Mutating a minibinder against a bacterial aldo/keto reductase

An aspartate stands out on this face of a bacterial aldo/keto reductase, an acidic side chain on a strand among greasy and aromatic neighbours. The enzyme was the target for a 73-residue minibinder. All structures and binding outcomes were computed from models of the complex, and none was measured.

Target sequence: MKYRTLGRSGLTVSALGMGAMNLSFGTGKAVDDNTGINVLHAAVDRGITFFDTAQAYGPYINEKLVGKALQPYRDKVVIATKFGFKLEDGVTTGLDSRPENIRAVAEASLKSLKTDYIDLFYQHRVDPCVPIEEVAGTLQDLIKEGKIRHYGLSEAGADTIRRAHAIHPVYKYGELRP

Starting binder: QRIVELNLKPSDFDPEKLKKKKDDEFEVDVELDGYKFKAIVFKVGDQYIIGPGDDVDDDDDDVIMVNGNRFEL

Predicted starting complex, target first:
Amino acid sequence: MKYRTLGRSGLTVSALGMGAMNLSFGTGKAVDDNTGINVLHAAVDRGITFFDTAQAYGPYINEKLVGKALQPYRDKVVIATKFGFKLEDGVTTGLDSRPENIRAVAEASLKSLKTDYIDLFYQHRVDPCVPIEEVAGTLQDLIKEGKIRHYGLSEAGADTIRRAHAIHPVYKYGELRP
Amino acid sequence: QRIVELNLKPSDFDPEKLKKKKDDEFEVDVELDGYKFKAIVFKVGDQYIIGPGDDVDDDDDDVIMVNGNRFEL
């Protein structure tokens, strides 16, 4: 397995990462816990250190599976998760990136992942009702508190990324080449 | 370096080229969007789960996030 550094922060990850969504969400029935754990452990055994999940996957059940599987390896892996969807009665009903909800999602994700910190915390989708500076400011506060190490934007345009980066350095999630 | 997200589907590889690694675990070469790597396919009952394998065969410093899929043959 090859290993690479993300951004200027020195966050080192495997060149292949695993998106865990399809264990709990997407096509077909969610896999049982033993199957999901075995698949995630096999990825760790191959030298994969970069794992992606989100609160919206399931919802909730994907983060809980990843947390349960990866808790024994927490110091050897990089866990990314996401906030920003509004969840009502287990269903995505819109976007919610208000500062109080970002914090509530971070706290809930820490519990589901069975960890004191998240390596990368992404806004899943830009919320047009909340200035990105308020989002970035809230994420900066969570970094200062040690609850997240880095933040990113999953589906943001160049101007939005530039505005966020002026508050605190941001990771972009997507298919952009240098 | 950047994170590139690839969504792997059953149509992205030839099922006849699956190479058995273990009892329920197969490996296959994948080329998608100019990226070359090995994927792992797990057999779970009547379903298959695609995940990242190894052997990234490119000169790019990109990190590839592999979003696998579940399917039936």

That aspartate was target Asp52. The binder's sixth strand paired with the target backbone from Ala15 to Gly19, while its first strand lay along target Tyr173 and Gly174. Each mutant was made from the running best, at first the starting binder, and compared with it.

The first mutant carried E5D and N67V, and the predicted outcome for binding was no change. Binder Glu5, on the first strand, had sat near the like charge of target Asp52, and the shorter Asp5 rested against target Tyr173 instead. On the sixth strand, binder Val67 reached target Met21, where asparagine had made little contact. Together these shifts were not enough to replace the starting binder.

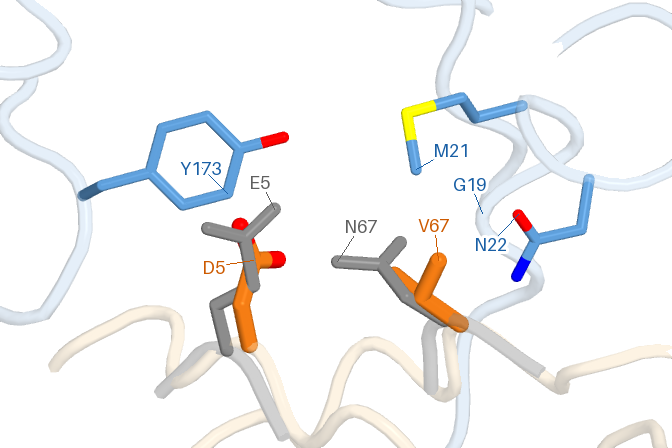
E5D and N67V near target Gly19, Met21, Asn22 and Tyr173, with old side chains gray, new ones orange and target residues blue. Each close-up shows one of several predicted models, with close polar atoms joined by dashes; the text follows the consensus of the predictions, so the two can differ.

What Q1I with E5D did to predicted binding was weaken it. At the binder's N-terminus, Ile1 added target Leu6 to the Thr5 contact that glutamine had made, and binder Asp5 met target Tyr173 and Glu175. Hydrogen bonds to target Arg4 and Thr27 were lost elsewhere. Since E5D had also appeared in a neutral mutant, suspicion fell on Q1I.

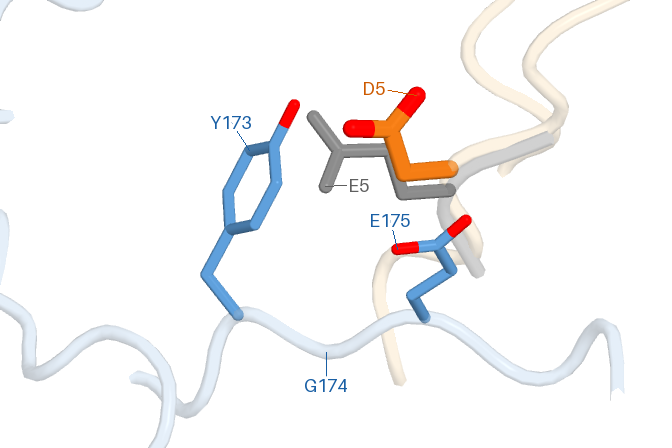
E5D beside target Tyr173, Gly174 and Glu175.

Modelling V44Y with V66L suggested unchanged binding. Binder Tyr44, on the fourth strand, kept valine's contact with target Thr35, reached Val31 and hydrogen-bonded to Asp32, without a net gain. Binder Leu66 kept the bonds to target Gly17 and Gly19, as expected for strand pairing, which uses backbone atoms.

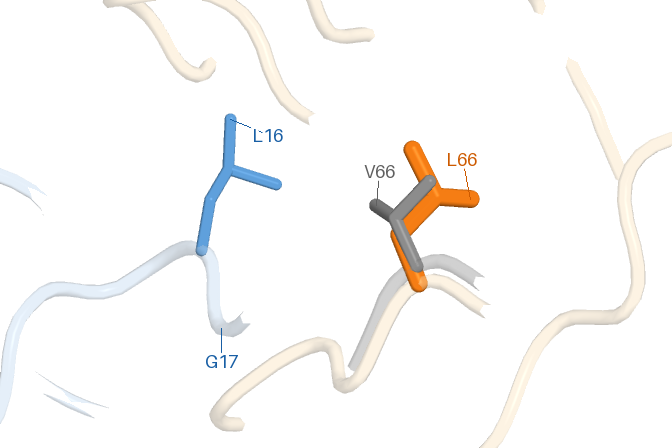
V66L beside target Leu16 and Gly17.

Following V66E and G68A, the target was predicted to be bound worse than by the running best. Binder Glu66 preserved the strand pairing, and Ala68, in the next loop, added a backbone bond to target Gly19 and contact with Leu23. These contacts did not explain the decline. One possibility was that a charge at position 66, where valine and leucine had both served, was costly to shield from water.

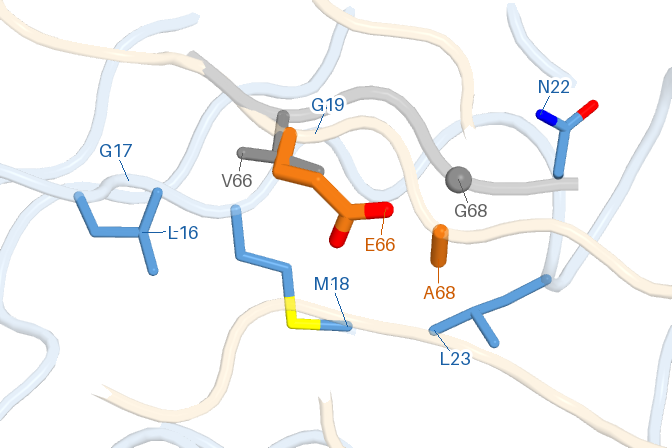
V66E and G68A along target Leu16 to Gly19, Asn22 and Leu23.

For Q1F with D61Y, the computed binding outlook was strongly negative. Binder Phe1 spread over target Arg4, Thr5 and Leu6, while loop residue Tyr61 only grazed target Arg4, as aspartate had. The extra contact gave no hint of so large a drop, although the mutant did trade two polar groups for aromatic rings near a positive charge.

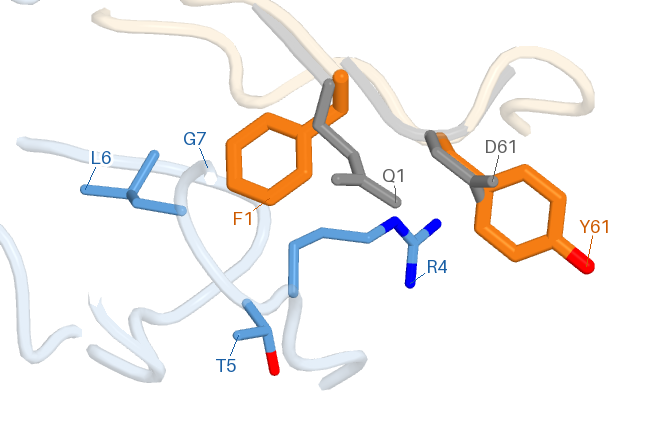
Q1F and D61Y near target Arg4, Thr5, Leu6 and Gly7.

After I3V and L6F, both on the first strand, the modelled interface was plausibly as stable as before. Binder Val3 kept target Phe50 and the backbone bond to Gly174, but no longer reached target Leu6 or Tyr173. Binder Phe6 lay against target Arg177, where leucine had found no steady partner. Loss and gain may have cancelled.

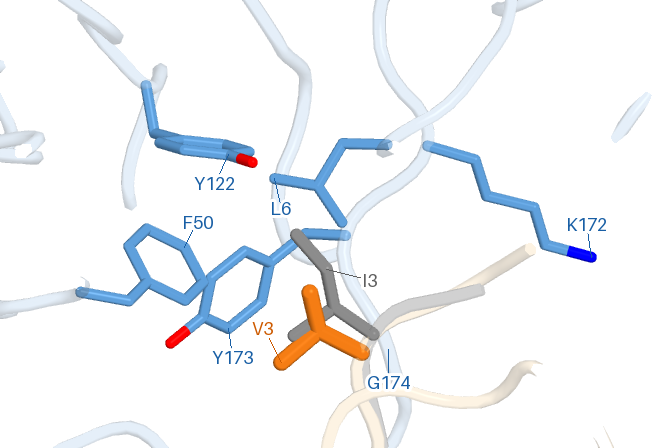
I3V among target Leu6, Phe50, Tyr173 and Gly174.

The next mutant combined V56L and G68A, and the predicted outcome was an improvement. Binder Leu56, in a loop, kept valine's contacts with target Ala15 and Leu16 and its backbone bond to Lys2, perhaps covering that hydrophobic patch more fully. Binder Ala68 again bonded to target Gly19, and a salt bridge formed between binder Glu27 and target Arg46. Neither mutation could be credited alone, and both were carried forward in the new running best.

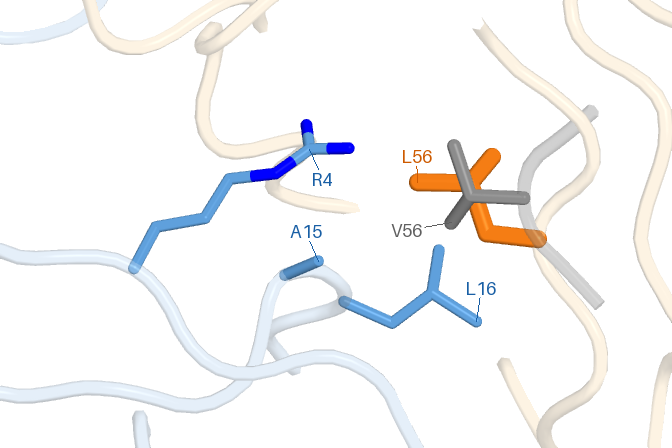
V56L beside target Arg4, Ala15 and Leu16.

I3S with R70H left predicted binding as it was. Binder Ser3 retained only target Tyr173, giving up Leu6, Phe50 and a backbone bond to Glu175. On the last strand, binder His70 reproduced arginine's hydrogen bonds to the backbone of target Asn22, Thr27 and Lys29. The contacts did not reveal why the loss at position 3 cost so little.

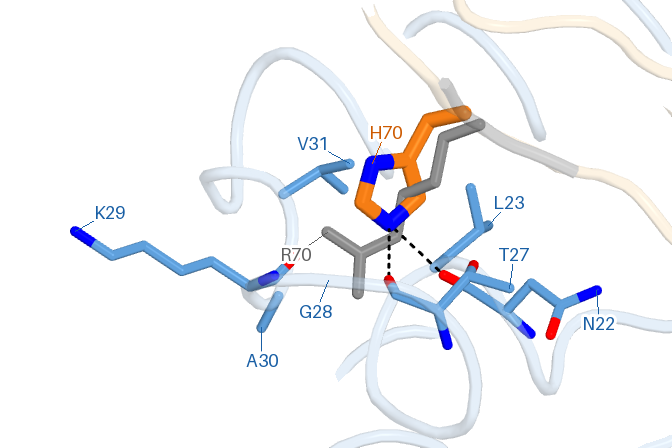
R70H beside target Asn22 and the loop from Thr27 to Val31.

Modelling E5W, I40L and V44I together suggested better binding. Binder Glu5 had by now only brushed target Tyr173 and Leu176. Trp5 filled the space among target Gly19, Asp52 and Tyr173 through Leu176, donated a hydrogen bond to the Tyr173 backbone, and paired its own backbone with Glu175 and Arg177. A broad, uncharged ring with an NH donor plausibly suited this partly polar site. On the fourth strand, binder Leu40 kept target Ala42 and Arg46, and Ile44 made firmer contact with Thr35. Trp5 changed the contacts most, though it was not isolated, and all three mutations entered the running best.

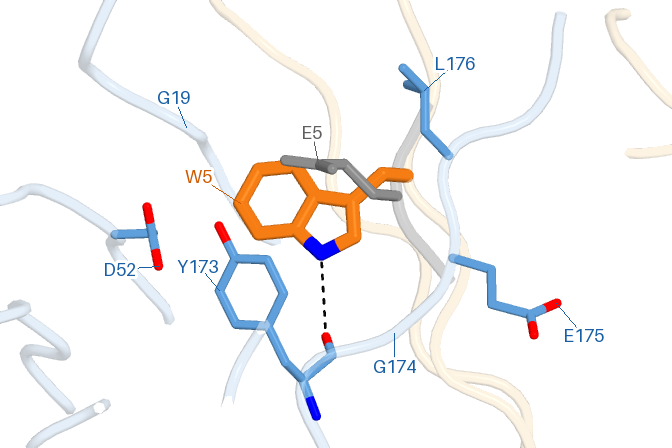
E5W among target Gly19, Asp52 and Tyr173 to Leu176.

With W5F, L56I and I64V, the target was expected to be bound less well than by the running best. Binder Phe5 kept the backbone pairing but lost target Gly19, Glu175 and the hydrogen bond to Tyr173, since its smaller ring has no donor. Binder Ile56 lost target Ala15 and the backbone bond to Lys2, while Val64, on the sixth strand, kept isoleucine's contacts. Positions 5 and 56 were therefore the likelier causes.

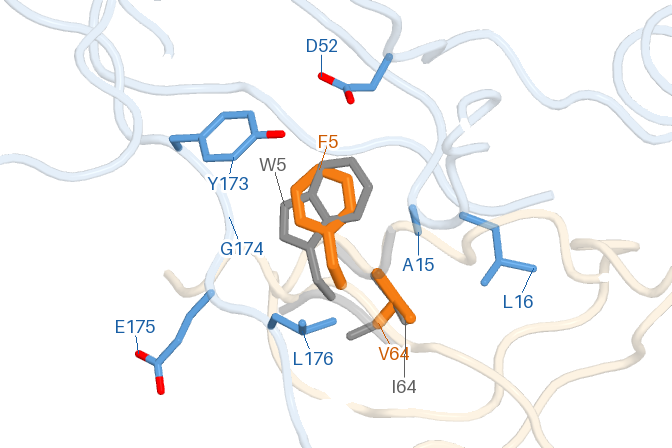
W5F and I64V with target Ala15, Leu16, Asp52 and Tyr173 to Leu176.

The predicted outlook for D54N with V63W was negative. Binder Asn54, on the fifth strand, still touched target Arg46 but lacked the charge for aspartate's salt bridge. On the sixth strand, binder Val63 had nestled among target Leu6, Val13 and Phe50, and Trp63 lost Phe50. Binder Ile3 also lost contacts, suggesting that the large ring disturbed its neighbours.

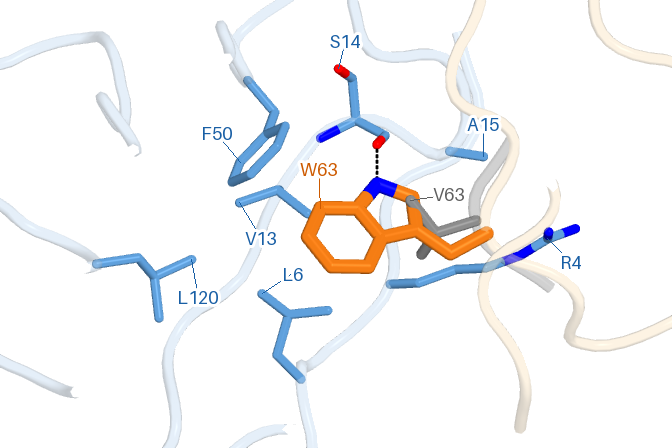
V63W near target Leu6, Val13 and Phe50.

After D61G and R70V, the computed interface appeared as stable as before. Binder position 61 remained marginal to target Arg4. Binder Val70 kept target Val31 but dropped arginine's hydrogen bonds to the backbone of Asn22, Phe25, Thr27 and Lys29. Those bonds may have been worth little because water could replace them.

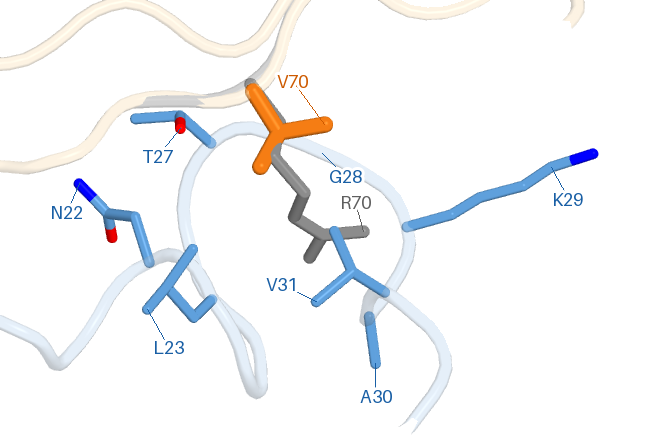
R70V beside target Asn22 and the loop from Thr27 to Val31.

Another mutant carried D54E and A68T, and no change in binding was predicted. Binder Glu54 preserved the salt bridge to target Arg46. Binder Thr68 kept alanine's contacts with target Met18 and Leu23 and added hydrogen bonds to Gly19 and Asn22. The loss of the bridge from binder Glu27 to target Arg46 may have offset these additions.

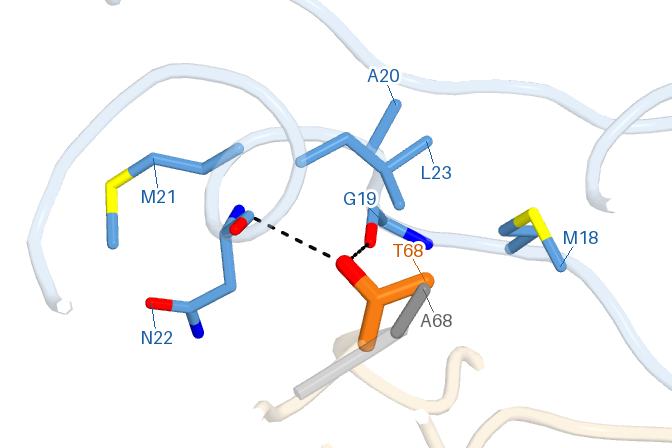
A68T beside target Met18, Gly19, Asn22 and Leu23.

What W5E with L56V did to modelled binding was weaken it. Both mutations restored starting residues. Binder Val56 touched the same target residues as leucine, whereas Glu5 only skimmed target Tyr173, giving up tryptophan's extensive contact and backbone pairing. This supported the inference that Trp5 mattered, though Leu56 was removed with it.

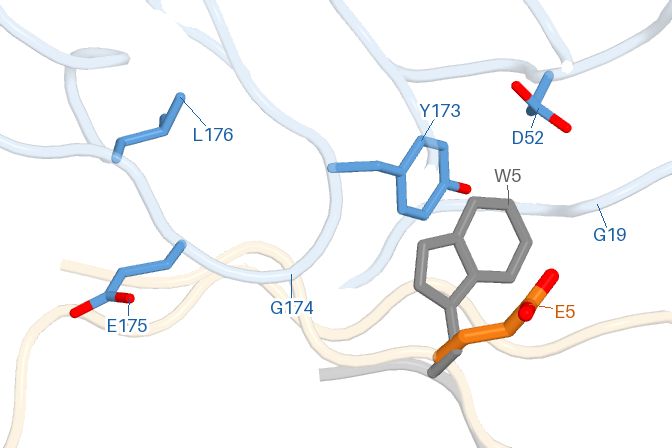
W5E among target Gly19, Asp52 and Tyr173 to Leu176.

Modelling F42Y, D60W and V63Y suggested poorer binding. Binder Tyr42, on the fourth strand, gained a hydrogen bond to target Asn38 but lost Ala42. Binder Trp60 lay against target Arg4, at the price of a negative charge in that loop. Binder Tyr63 reached target Arg4 and Thr5 but, like tryptophan, lost Phe50, again hinting that rings fitted this position poorly.

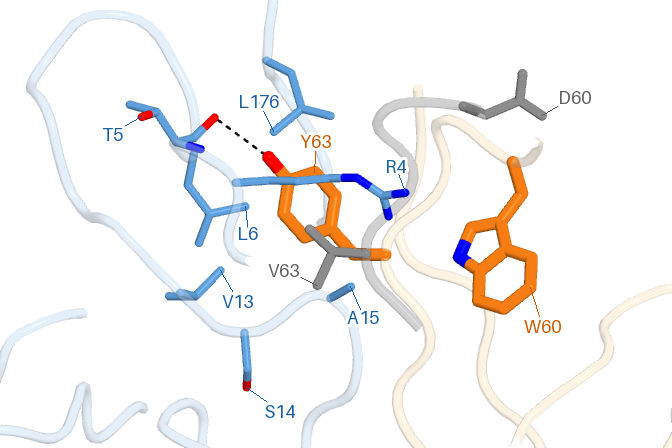
V63Y and D60W near target Arg4, Thr5, Leu6 and Val13.

Following Q1L and D62P, the target was predicted to be held more weakly. Binder Gln1 had been hydrogen-bonding to target Thr5 and Lys172, and Leu1 exchanged those bonds for contact with target Arg4 and Leu6. Binder Pro62 kept its backbone bond to target Arg4, but binder Asp58 lost its salt bridge and Asp60 its hydrogen bond to that arginine. Proline may have reshaped the acidic loop.

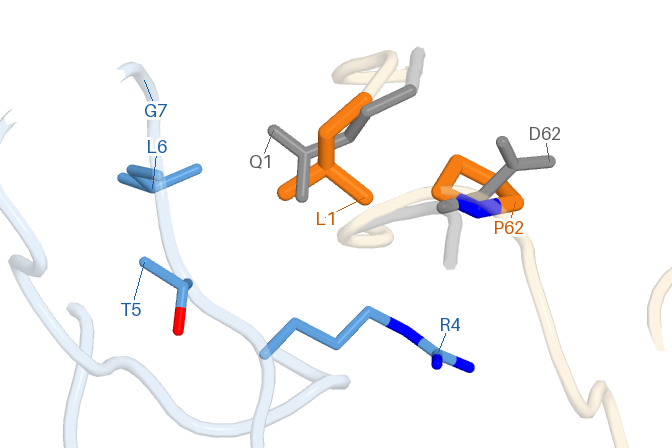
Q1L and D62P near target Arg4, Thr5, Leu6 and Gly7.

For F37K, M65R and A68V, the predicted outlook was strongly negative. Binder Lys37, on the fourth strand, brought a charge against target Leu16, where phenylalanine had been. On the sixth strand, binder Arg65 formed a salt bridge with target Asp52 and kept Phe50, but lost methionine's contact with Gly17. Binder Val68 kept alanine's contacts. Placing charges against hydrophobic surface probably cost more than the bridge repaid.

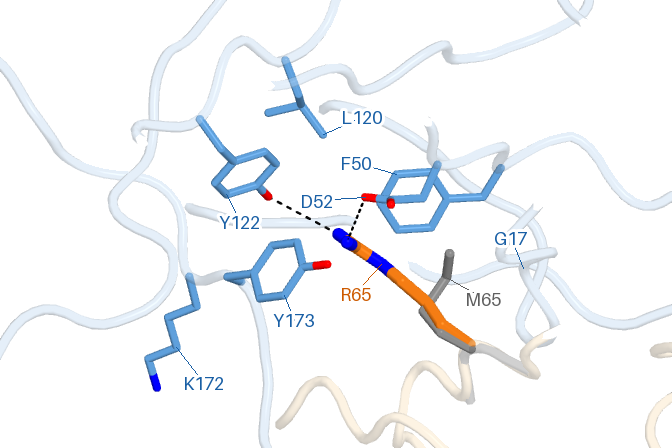
M65R among target Gly17, Phe50, Asp52 and Tyr173.

After G53W and M65L, the modelled interface was much less stable. Binder Gly53, on the fifth strand, had lain close to target Met1, Leu16, Arg46 and Ile48, while Trp53 contacted only Arg46. Binder Leu65 added target Met18 and Asp52 to methionine's contacts, but binder Trp5 lost its hydrogen bond to target Tyr173. Either the bulk at position 53 or the branched side chain at 65 could have strained the fit.

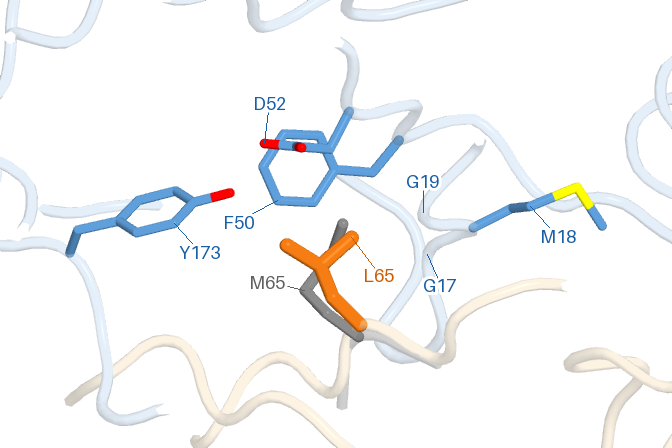
M65L among target Gly17, Met18, Phe50, Asp52 and Tyr173.

The best design overall carried E5W, I40L, V44I, V56L and G68A. It was predicted to bind better than the start, with a confidently modelled interface.

Final binder: QRIVWLNLKPSDFDPEKLKKKKDDEFEVDVELDGYKFKALVFKIGDQYIIGPGDDLDDDDDDVIMVNANRFEL

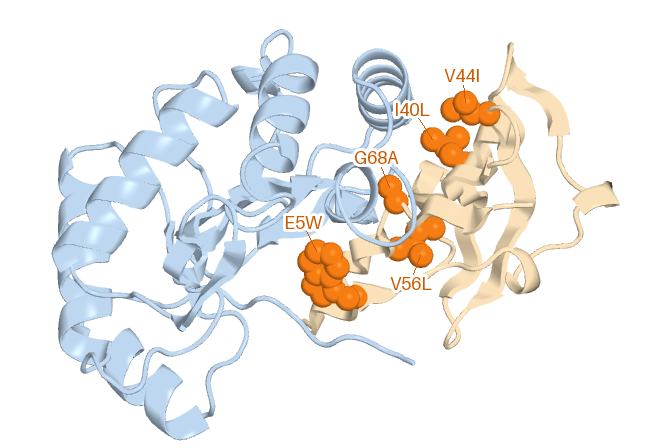
The final complex, with the target pale blue, the binder pale orange and side chains that differ from the start as orange spheres.

The predictions favored a binder that paired one strand with target Ala15 to Gly19 and another with target Glu175 to Arg177. Beside target Asp52 and Tyr173, they favored tryptophan at binder position 5. They also favored hydrophobic side chains of moderate size: Leu56 over target Ala15 and Leu16, Val63 and Met65 against target Phe50, and Leu40 and Ile44 along the target helix. A small residue suited binder position 68, and acids suited position 54 and the loop facing target Arg4. Binder positions 3 and 70 tolerated quite different side chains.

The predictions disfavored mutants with a hydrophobic residue in place of binder Gln1, a ring at 53 or 63, proline at 62, or a charge at 37, 65 or 66. Every mutant changed several residues at once, so each of these preferences remained an inference.